Designing a minibinder for a TipAS antibiotic-recognition domain

The binder covers a largely helical surface of the TipAS antibiotic-recognition domain-containing protein from Pediococcus acidilactici. Aromatic and aliphatic side chains line this surface, with charged residues among them and a loop near the target's N-terminus alongside.

The target sequence is MEVANQHYLALSEAQLQKADALEKELGTLLREALTQNSDATTAAIFTAHQEWLKIMVGKQYSPAYHQNLAQMYQADERFQRHYDELAGQRGAGQLLSEVILTKLR

The 79-residue binder starts as METIKFKFKDTDGNERELTATLIDERTLEVTLDGKSLVLTIDDKGRAVIESSEIETDDPNLIMVLYFLFADLRNRLRRQ

Predicted starting complex, target first:
């Protein structure tokens, strides 16, 4: 069964549009947090990223997976660059990883 | 043709390494363990899998592939 190979292709247009919207929201929240953070902004960042991951990896999402992904983000700036581009500001990917690891300790 | 190597740890804890080659401005060829996957970005900026020998049932691999796609997409938007 080619389940994992079909996951990306199995996403509906509605799921892809929602994932895109969540990434745009995440970029906005990360940019705001880099300027002036708050507990509410931090919680919204985590929720948006969690919801996005649930779309992208479906039922393979788990808190442990989310933690491991954040550690990958800290280890390789190429992952961080994606979120820096979304936010339009350097440091966003590092901030995201810190939010995840703090929330899921 | 630009080729990069990308090391990551899968969800079983195994160190893996893939090679990604930019075949043209919209197309990546990814090789992992001698198997290949070809990904193209369409006119709407969506990832389209043209062919795949790679099984992507590991969510860390799924995310690595997504980040490669997203990086290419961002390059196209800057042009």
């Amino acid at each position: 069964m080619e389940v994992a190979n079909q996951h990306y292709l199995a996403l509906s247009e509605a799921q892809l549009q929602k994932a895109d919207a969540l990434e745009k929201e995440l970029g906005t929240l990360l940019r705001e947090a880099l300027t002036q953070n708050s507990d509410a902004t931090t919680a919204a960042i985590f929720t948006a990223h969690q919801e996005w991951l649930k779309i992208m990896v479906g039922k393979q999402y788990s808190p442990a997976y989310h933690q491991n992904l954040a550690q990958m983000y800290q280890a390789d700036e190429r992952f961080q660059r994606h979120y820096d581009e979304l936010a339009g500001q350097r440091g966003a990917g590092q901030l995201l990883s810190e939010v995840i690891l703090t929330k899921l300790r | 043709m630009e080729t990069i190597k990308f090391k990551f740890k899968d969800t079983d804890g195994n160190e893996r390494e893939l090679t990604a080659t930019l075949i043209d401005e919209r197309t990546l060829e990814v090789t992992l363990d001698g198997k290949s996957l070809v990904l193209t970005i369409d006119d709407k900026g969506r990832a389209v899998i043209e062919s795949s020998e790679i099984e992507t049932d590991d969510p860390n691999l799924i995310m690595v592939l997504y980040f490669l796609f997203a990086d290419l997409r961002n390059r196209l938007r800057r042009q």

All structures and binding outcomes described here are predicted by computer, and none has been measured. Each candidate is compared with the parent sequence, the best design up to that point, and every change is made in the binder.

The first candidate is Ile4→Asp/Phe6→Glu/Asn60→Gly. In the binder's first strand, Ile4 has no lasting contact and Phe6 lies against target Arg78 and Phe79, while Asn60, in the helix, meets target Met72. Predicted affinity falls, and the candidate is dropped. No reliable complex emerges. Losing an aromatic contact and putting flexible glycine in a helix could both contribute.

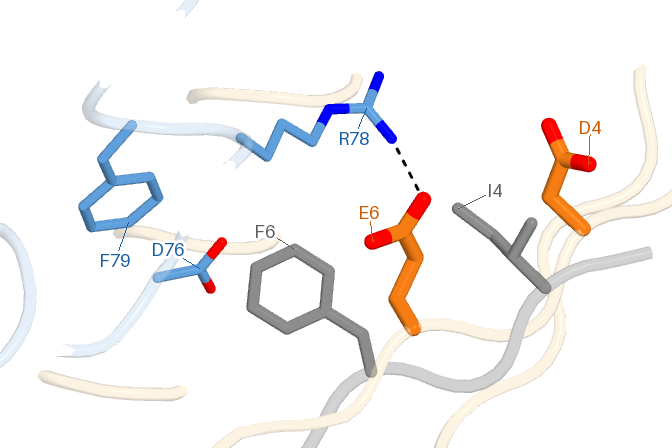
Phe6→Glu and Ile4→Asp near target Asp76, Arg78 and Phe79, with old side chains in gray, new ones in orange and target residues in blue. These views use one predicted model apiece and draw its polar contacts as dashes; the text goes by what most predictions agree on, which may be fewer bonds.

The second candidate is Ile54→Asn/Pro59→Ser. The backbone of loop residue Ile54 hydrogen-bonds to target Asn5. Pro59, early in the helix, nestles against target Val57, Gln60 and Tyr65, with a backbone hydrogen bond to the tyrosine. The pair is expected to reduce affinity sharply and is discarded. The binder's placement becomes uncertain, perhaps because serine offers neither proline's rigidity nor its nonpolar ring.

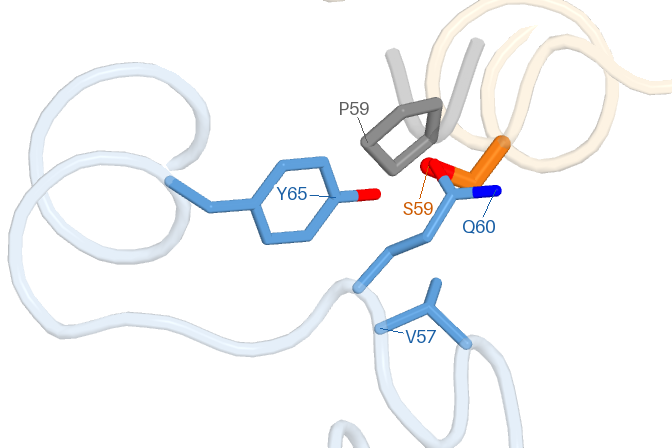
Pro59→Ser beside target Val57, Gln60 and Tyr65.

Ile54→Asn/Asn60→Ser again alters the residue bonded to target Asn5, this time with the neighbor of target Met72. It is far inferior by the score, so the parent stands. Again the binding mode is unresolved. The shared Ile54→Asn falls under suspicion, although it is never tested alone.

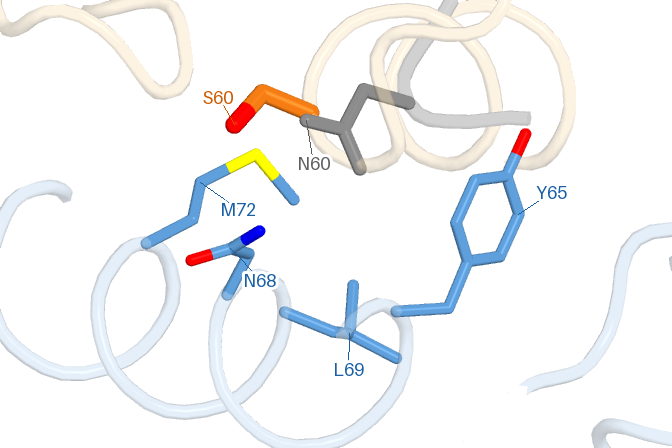
Asn60→Ser with target Tyr65, Asn68, Leu69 and Met72.

In Thr56→Ile/Met63→Ile, the loop threonine hydrogen-bonds to target Asn5, and the helical methionine sits among target Trp52, Leu53, Met56 and Leu69. Predicted affinity rises, and this becomes the parent sequence. Ile56 trades the bonds to Asn5 for contact with target Tyr8, while Ile63 exchanges Met56 for Val57 and keeps its other partners. Binder Ala47 also reaches Tyr8. Added nonpolar contact at the loop or a stiffer side chain in the pocket may explain the gain.

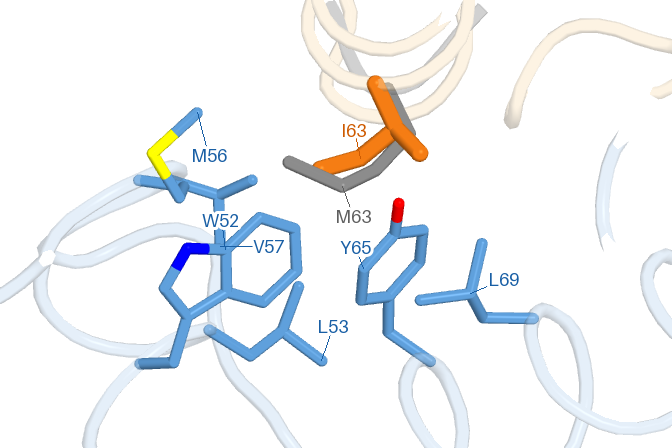
Met63→Ile among target Trp52, Leu53, Met56, Val57, Tyr65 and Leu69.

Next comes Phe6→Tyr/Arg78→Phe. Phe6 touches target Arg78 and Phe79, and the binder's own Arg78 forms a salt bridge with target Glu85. These changes are expected to reduce affinity and are not kept. Tyr6 retains only the arginine contact, Phe78 finds no stable partner, and binder Ile49 shifts from target Gln6 and Tyr8 to Leu9. The lost charge pair and the lost contact with Phe79 are both plausible costs.

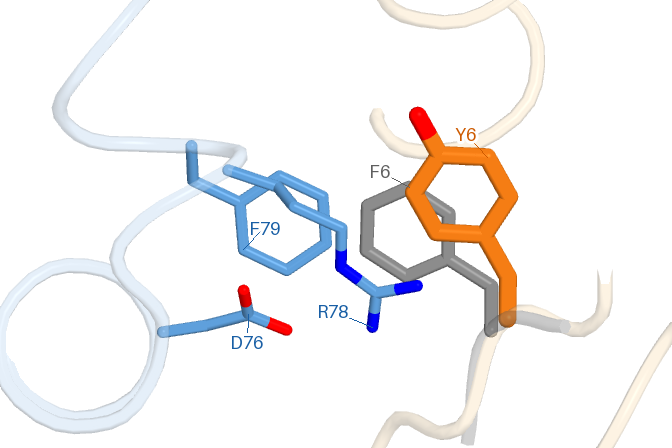
Phe6→Tyr near target Asp76, Arg78 and Phe79.

The sixth candidate is Asp57→Asn/Asn60→Val/Val64→Ile. Asp57 bonds through its backbone to target Gln60, Asn60 hydrogen-bonds to target Tyr65 and touches Met72, and Val64 meets target Phe79. The combination is superior by the score and is carried forward. Asn57 preserves the backbone bond, Val60 contacts Tyr65, Leu69 and Met72, and the longer Ile64 spans Met72 and Phe79. Binder Lys9 gains a backbone bond to target Asn68. The helix probably now matches this hydrophobic patch more fully, though no single change can claim the credit.

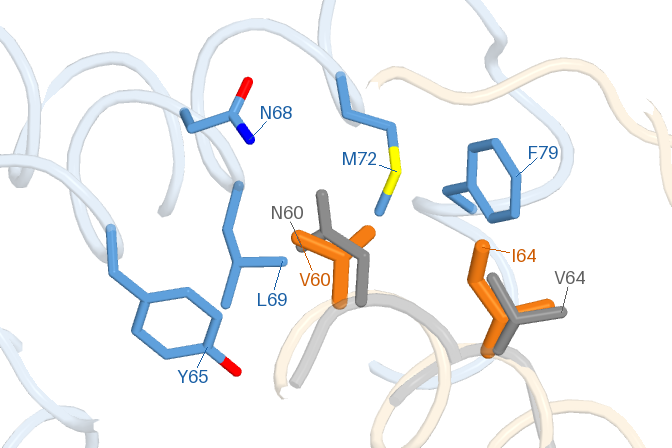
Asn60→Val and Val64→Ile facing target Tyr65, Asn68, Leu69, Met72 and Phe79.

Asp10→Glu/Ile49→Thr/Tyr66→Met alters two strands and the helix. Asp10 grazes target Asn68, and Ile49 pairs backbone to backbone with target Gln6 while touching Tyr8. Tyr66 hydrogen-bonds to target Tyr8 and Glu23 and rests against Trp52, Met56 and His82. Predicted affinity falls steeply, leaving the parent in place. The complex cannot be modelled with confidence. Methionine lacks both the ring and the hydroxyl of tyrosine, making it a likely contributor.

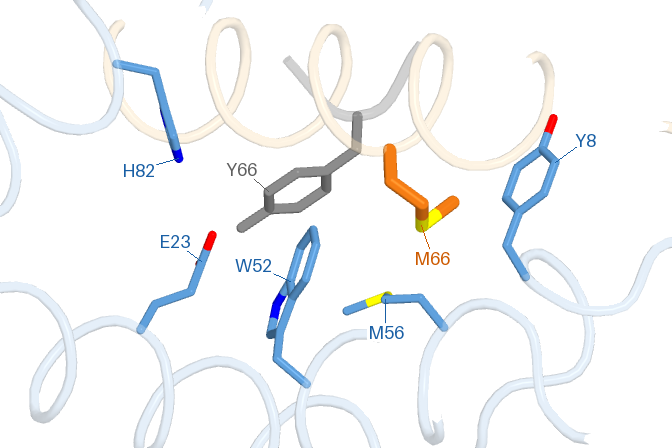
Tyr66→Met among target Tyr8, Glu23, Trp52, Met56 and His82.

In Asp58→Ala/Pro59→Ile, the aspartate only brushes target Gln60, whereas the proline contacts target Val57, Gln60 and Tyr65. This candidate is much inferior by the score and is set aside. It has no dependable docked position. Since replacing proline accompanies a large loss with either serine or isoleucine, its shape may matter more than hydrophobicity. Asp58 might also help cap the helix.

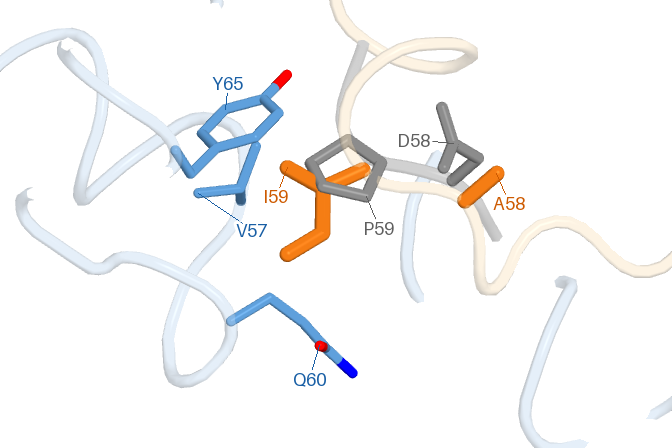
Pro59→Ile and Asp58→Ala beside target Val57, Gln60 and Tyr65.

Lys5→Arg/Leu65→Glu changes a strand residue whose backbone bonds to target Arg78 and a helix residue that leans on target Tyr8. It is expected to reduce affinity greatly and is rejected. No clear interface is predicted. Arginine could make the same backbone bond, so the charge replacing leucine seems the likelier cause.

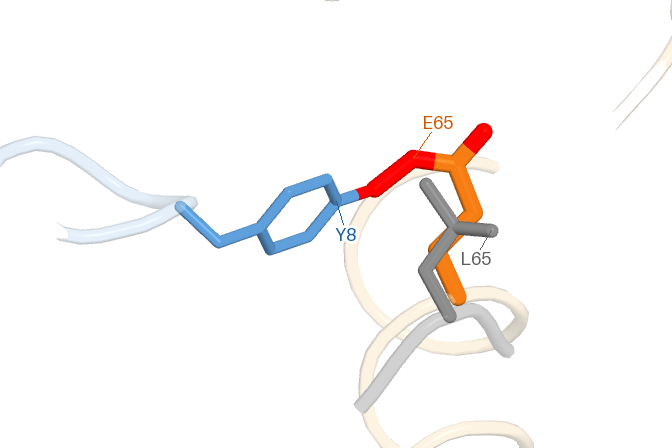
Leu65→Glu next to target Tyr8.

The tenth candidate, Ile4→Gln/Phe69→Glu, replaces a strand residue and a helix residue that have no persistent target contacts. Predicted affinity rises, and both changes enter the parent sequence. Gln4 hydrogen-bonds to target Arg78 and Glu69 to target Tyr8, although binder Arg46 loses its salt bridge to target Glu13. Polar groups seem to suit these positions because each has a bonding partner within reach.

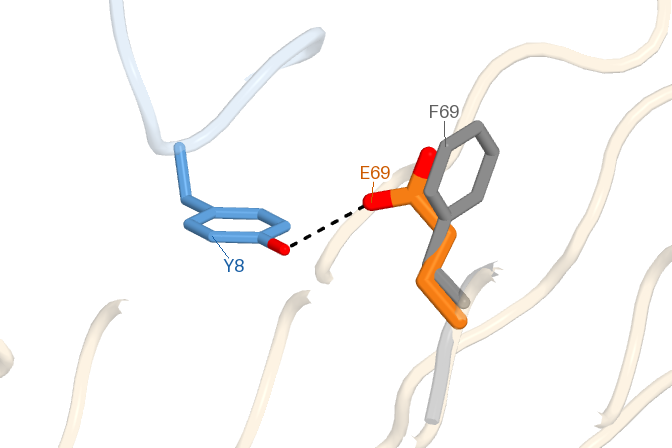
Phe69→Glu next to target Tyr8.

In Ala47→Val/Ile62→Ala/Asn74→Gly, Ala47 lightly touches target Gln6, His7 and Tyr8, Ile62 contacts target Val57, and Asn74 skims target Glu85. Predicted affinity is essentially unchanged, and the parent is retained. Val47 sits more firmly against His7 and Tyr8, Ala62 only grazes target Leu9 and Val57, and Gly74 makes no lasting contact. Gains and losses may cancel.

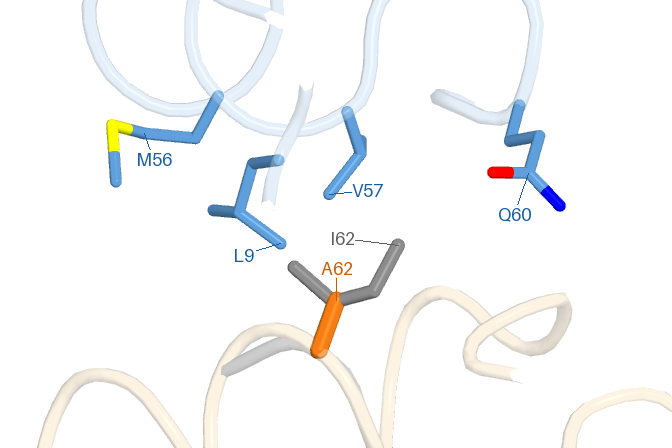
Ile62→Ala near target Leu9, Met56, Val57 and Gln60.

Phe6→Ile/Val60→Asn follows. Phe6 lies against target Arg78 and Phe79, and Val60 now against target Tyr65 and Leu69. The result is inferior by the score and is not adopted. Ile6 keeps only Phe79, Asn60 touches target Met72 instead of valine's partners, and the bond from binder Lys9 to target Asn68 disappears. Poorer nonpolar coverage at either position could be responsible.

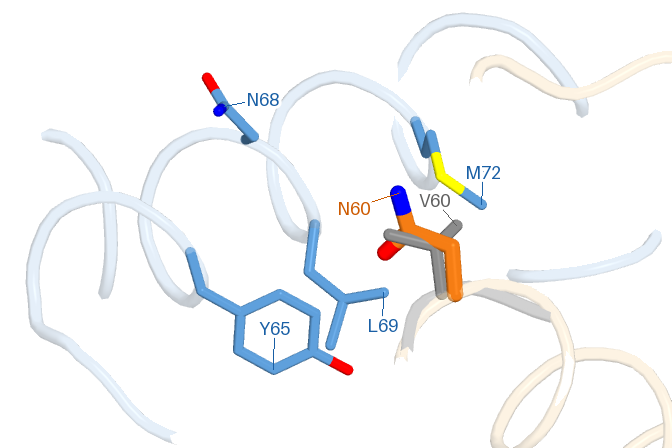
Val60→Asn with target Tyr65, Asn68, Leu69 and Met72.

Val60→Asn/Glu69→Phe restores two starting residues, replacing the valine beside target Tyr65 and Leu69 and the glutamate bonded to target Tyr8. Predicted affinity falls, so the parent continues. Asn60 hydrogen-bonds to Tyr65, but Phe69 has no steady partner, and binder Ile63 and Ile64 lose target Leu69 and Met72, respectively. New salt bridges from binder Arg46 to target Glu13 and Asp20 apparently do not compensate. Both reversions to Asn60 are consistent with a preference for valine, though neither isolates it.

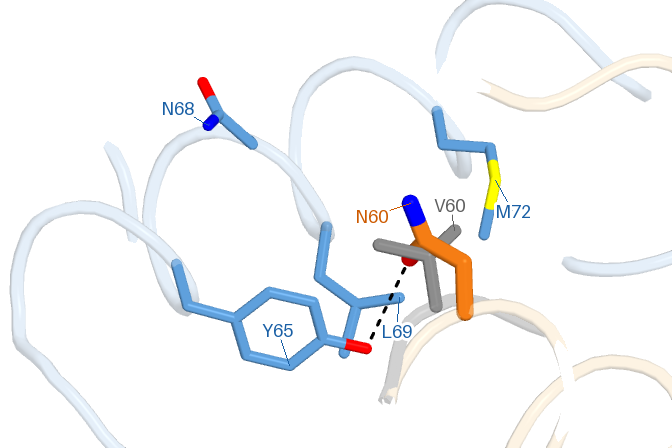
Val60→Asn amid target Tyr65, Asn68, Leu69 and Met72.

In Phe6→Leu/Ile49→Leu/Glu53→Arg, Phe6 contacts target Arg78 and Phe79, Ile49 contacts target Tyr8, and loop residue Glu53 has no regular partner. The candidate is about level by the score and does not replace the parent. Leu6 keeps both contacts, Leu49 moves to target His7, and Arg53 remains unengaged. Position 6 thus appears not to need an aromatic ring if both partners are still reached.

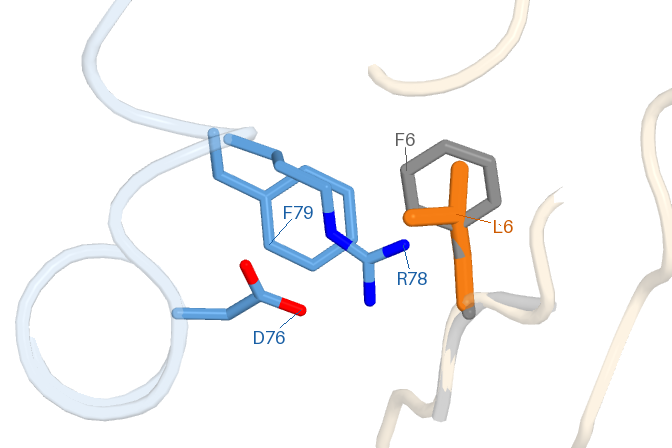
Phe6→Leu near target Asp76, Arg78 and Phe79.

Asp58→Gln/Ile64→Leu changes a residue in faint contact with target Gln60 and one bridging target Met72 and Phe79. It is expected to reduce affinity and is left behind. Gln58 remains peripheral, Leu64 reaches only Phe79, and the backbone bonds from binder Lys9 and Asn57 are lost. Leucine's different branching may fit less well, or losing Asp58 may unsettle the start of the helix.

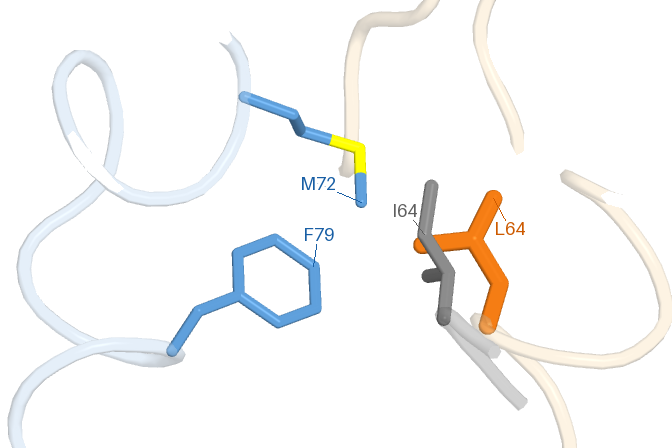
Ile64→Leu beside target Met72 and Phe79.

In Gln4→Trp/Leu65→Asp, the glutamine hydrogen-bonds to target Arg78 and the leucine rests on target Tyr8. Predicted affinity falls markedly, and the parent is kept. No trustworthy arrangement is found. Bulky tryptophan may contribute, but this second large loss with an acid at position 65 suggests that leucine supports the interface or the binder's fold.

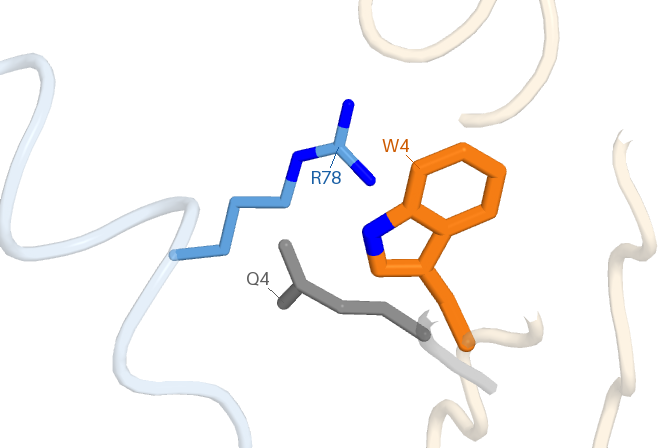
Gln4→Trp next to target Arg78.

The best design is the tenth candidate, which carries Ile4→Gln/Thr56→Ile/Asp57→Asn/Asn60→Val/Met63→Ile/Val64→Ile/Phe69→Glu. It is far superior to the starting design by the score, and its interface is predicted with confidence.

Its sequence is METQKFKFKDTDGNERELTATLIDERTLEVTLDGKSLVLTIDDKGRAVIESSEIEINDPVLIIILYFLEADLRNRLRRQ

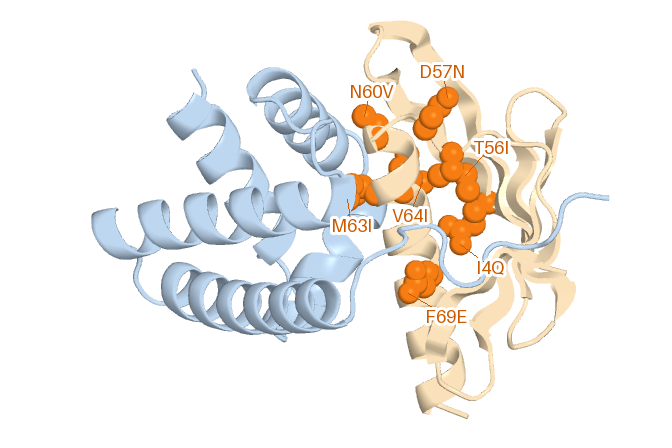
The final complex, with the target in pale blue, the binder in pale orange and side chains that differ from the start as orange spheres.

For this target, the predictions favor a binder helix with a closely fitted nonpolar face. Pro59 meets target Val57 and Tyr65, and branched side chains at 60, 63 and 64 cover target Trp52, Leu53, Met56, Leu69, Met72 and Phe79. Leu65 rests on target Tyr8, Tyr66 combines ring contacts with a hydrogen bond to target Glu23, and Phe67, never varied, lies among target Tyr73, Phe79, His82 and Tyr83. Beside the helix, phenylalanine or leucine at position 6 reaches target Arg78 and Phe79. Polar side chains are favored where they have partners: Gln4 with target Arg78, Glu69 with target Tyr8, and binder Arg78 with target Glu85.

The predictions argue against acids at position 65, replacing Pro59 or Tyr66, and asparagine at 54 or 60. Because every candidate combines changes, each of these preferences remains an inference.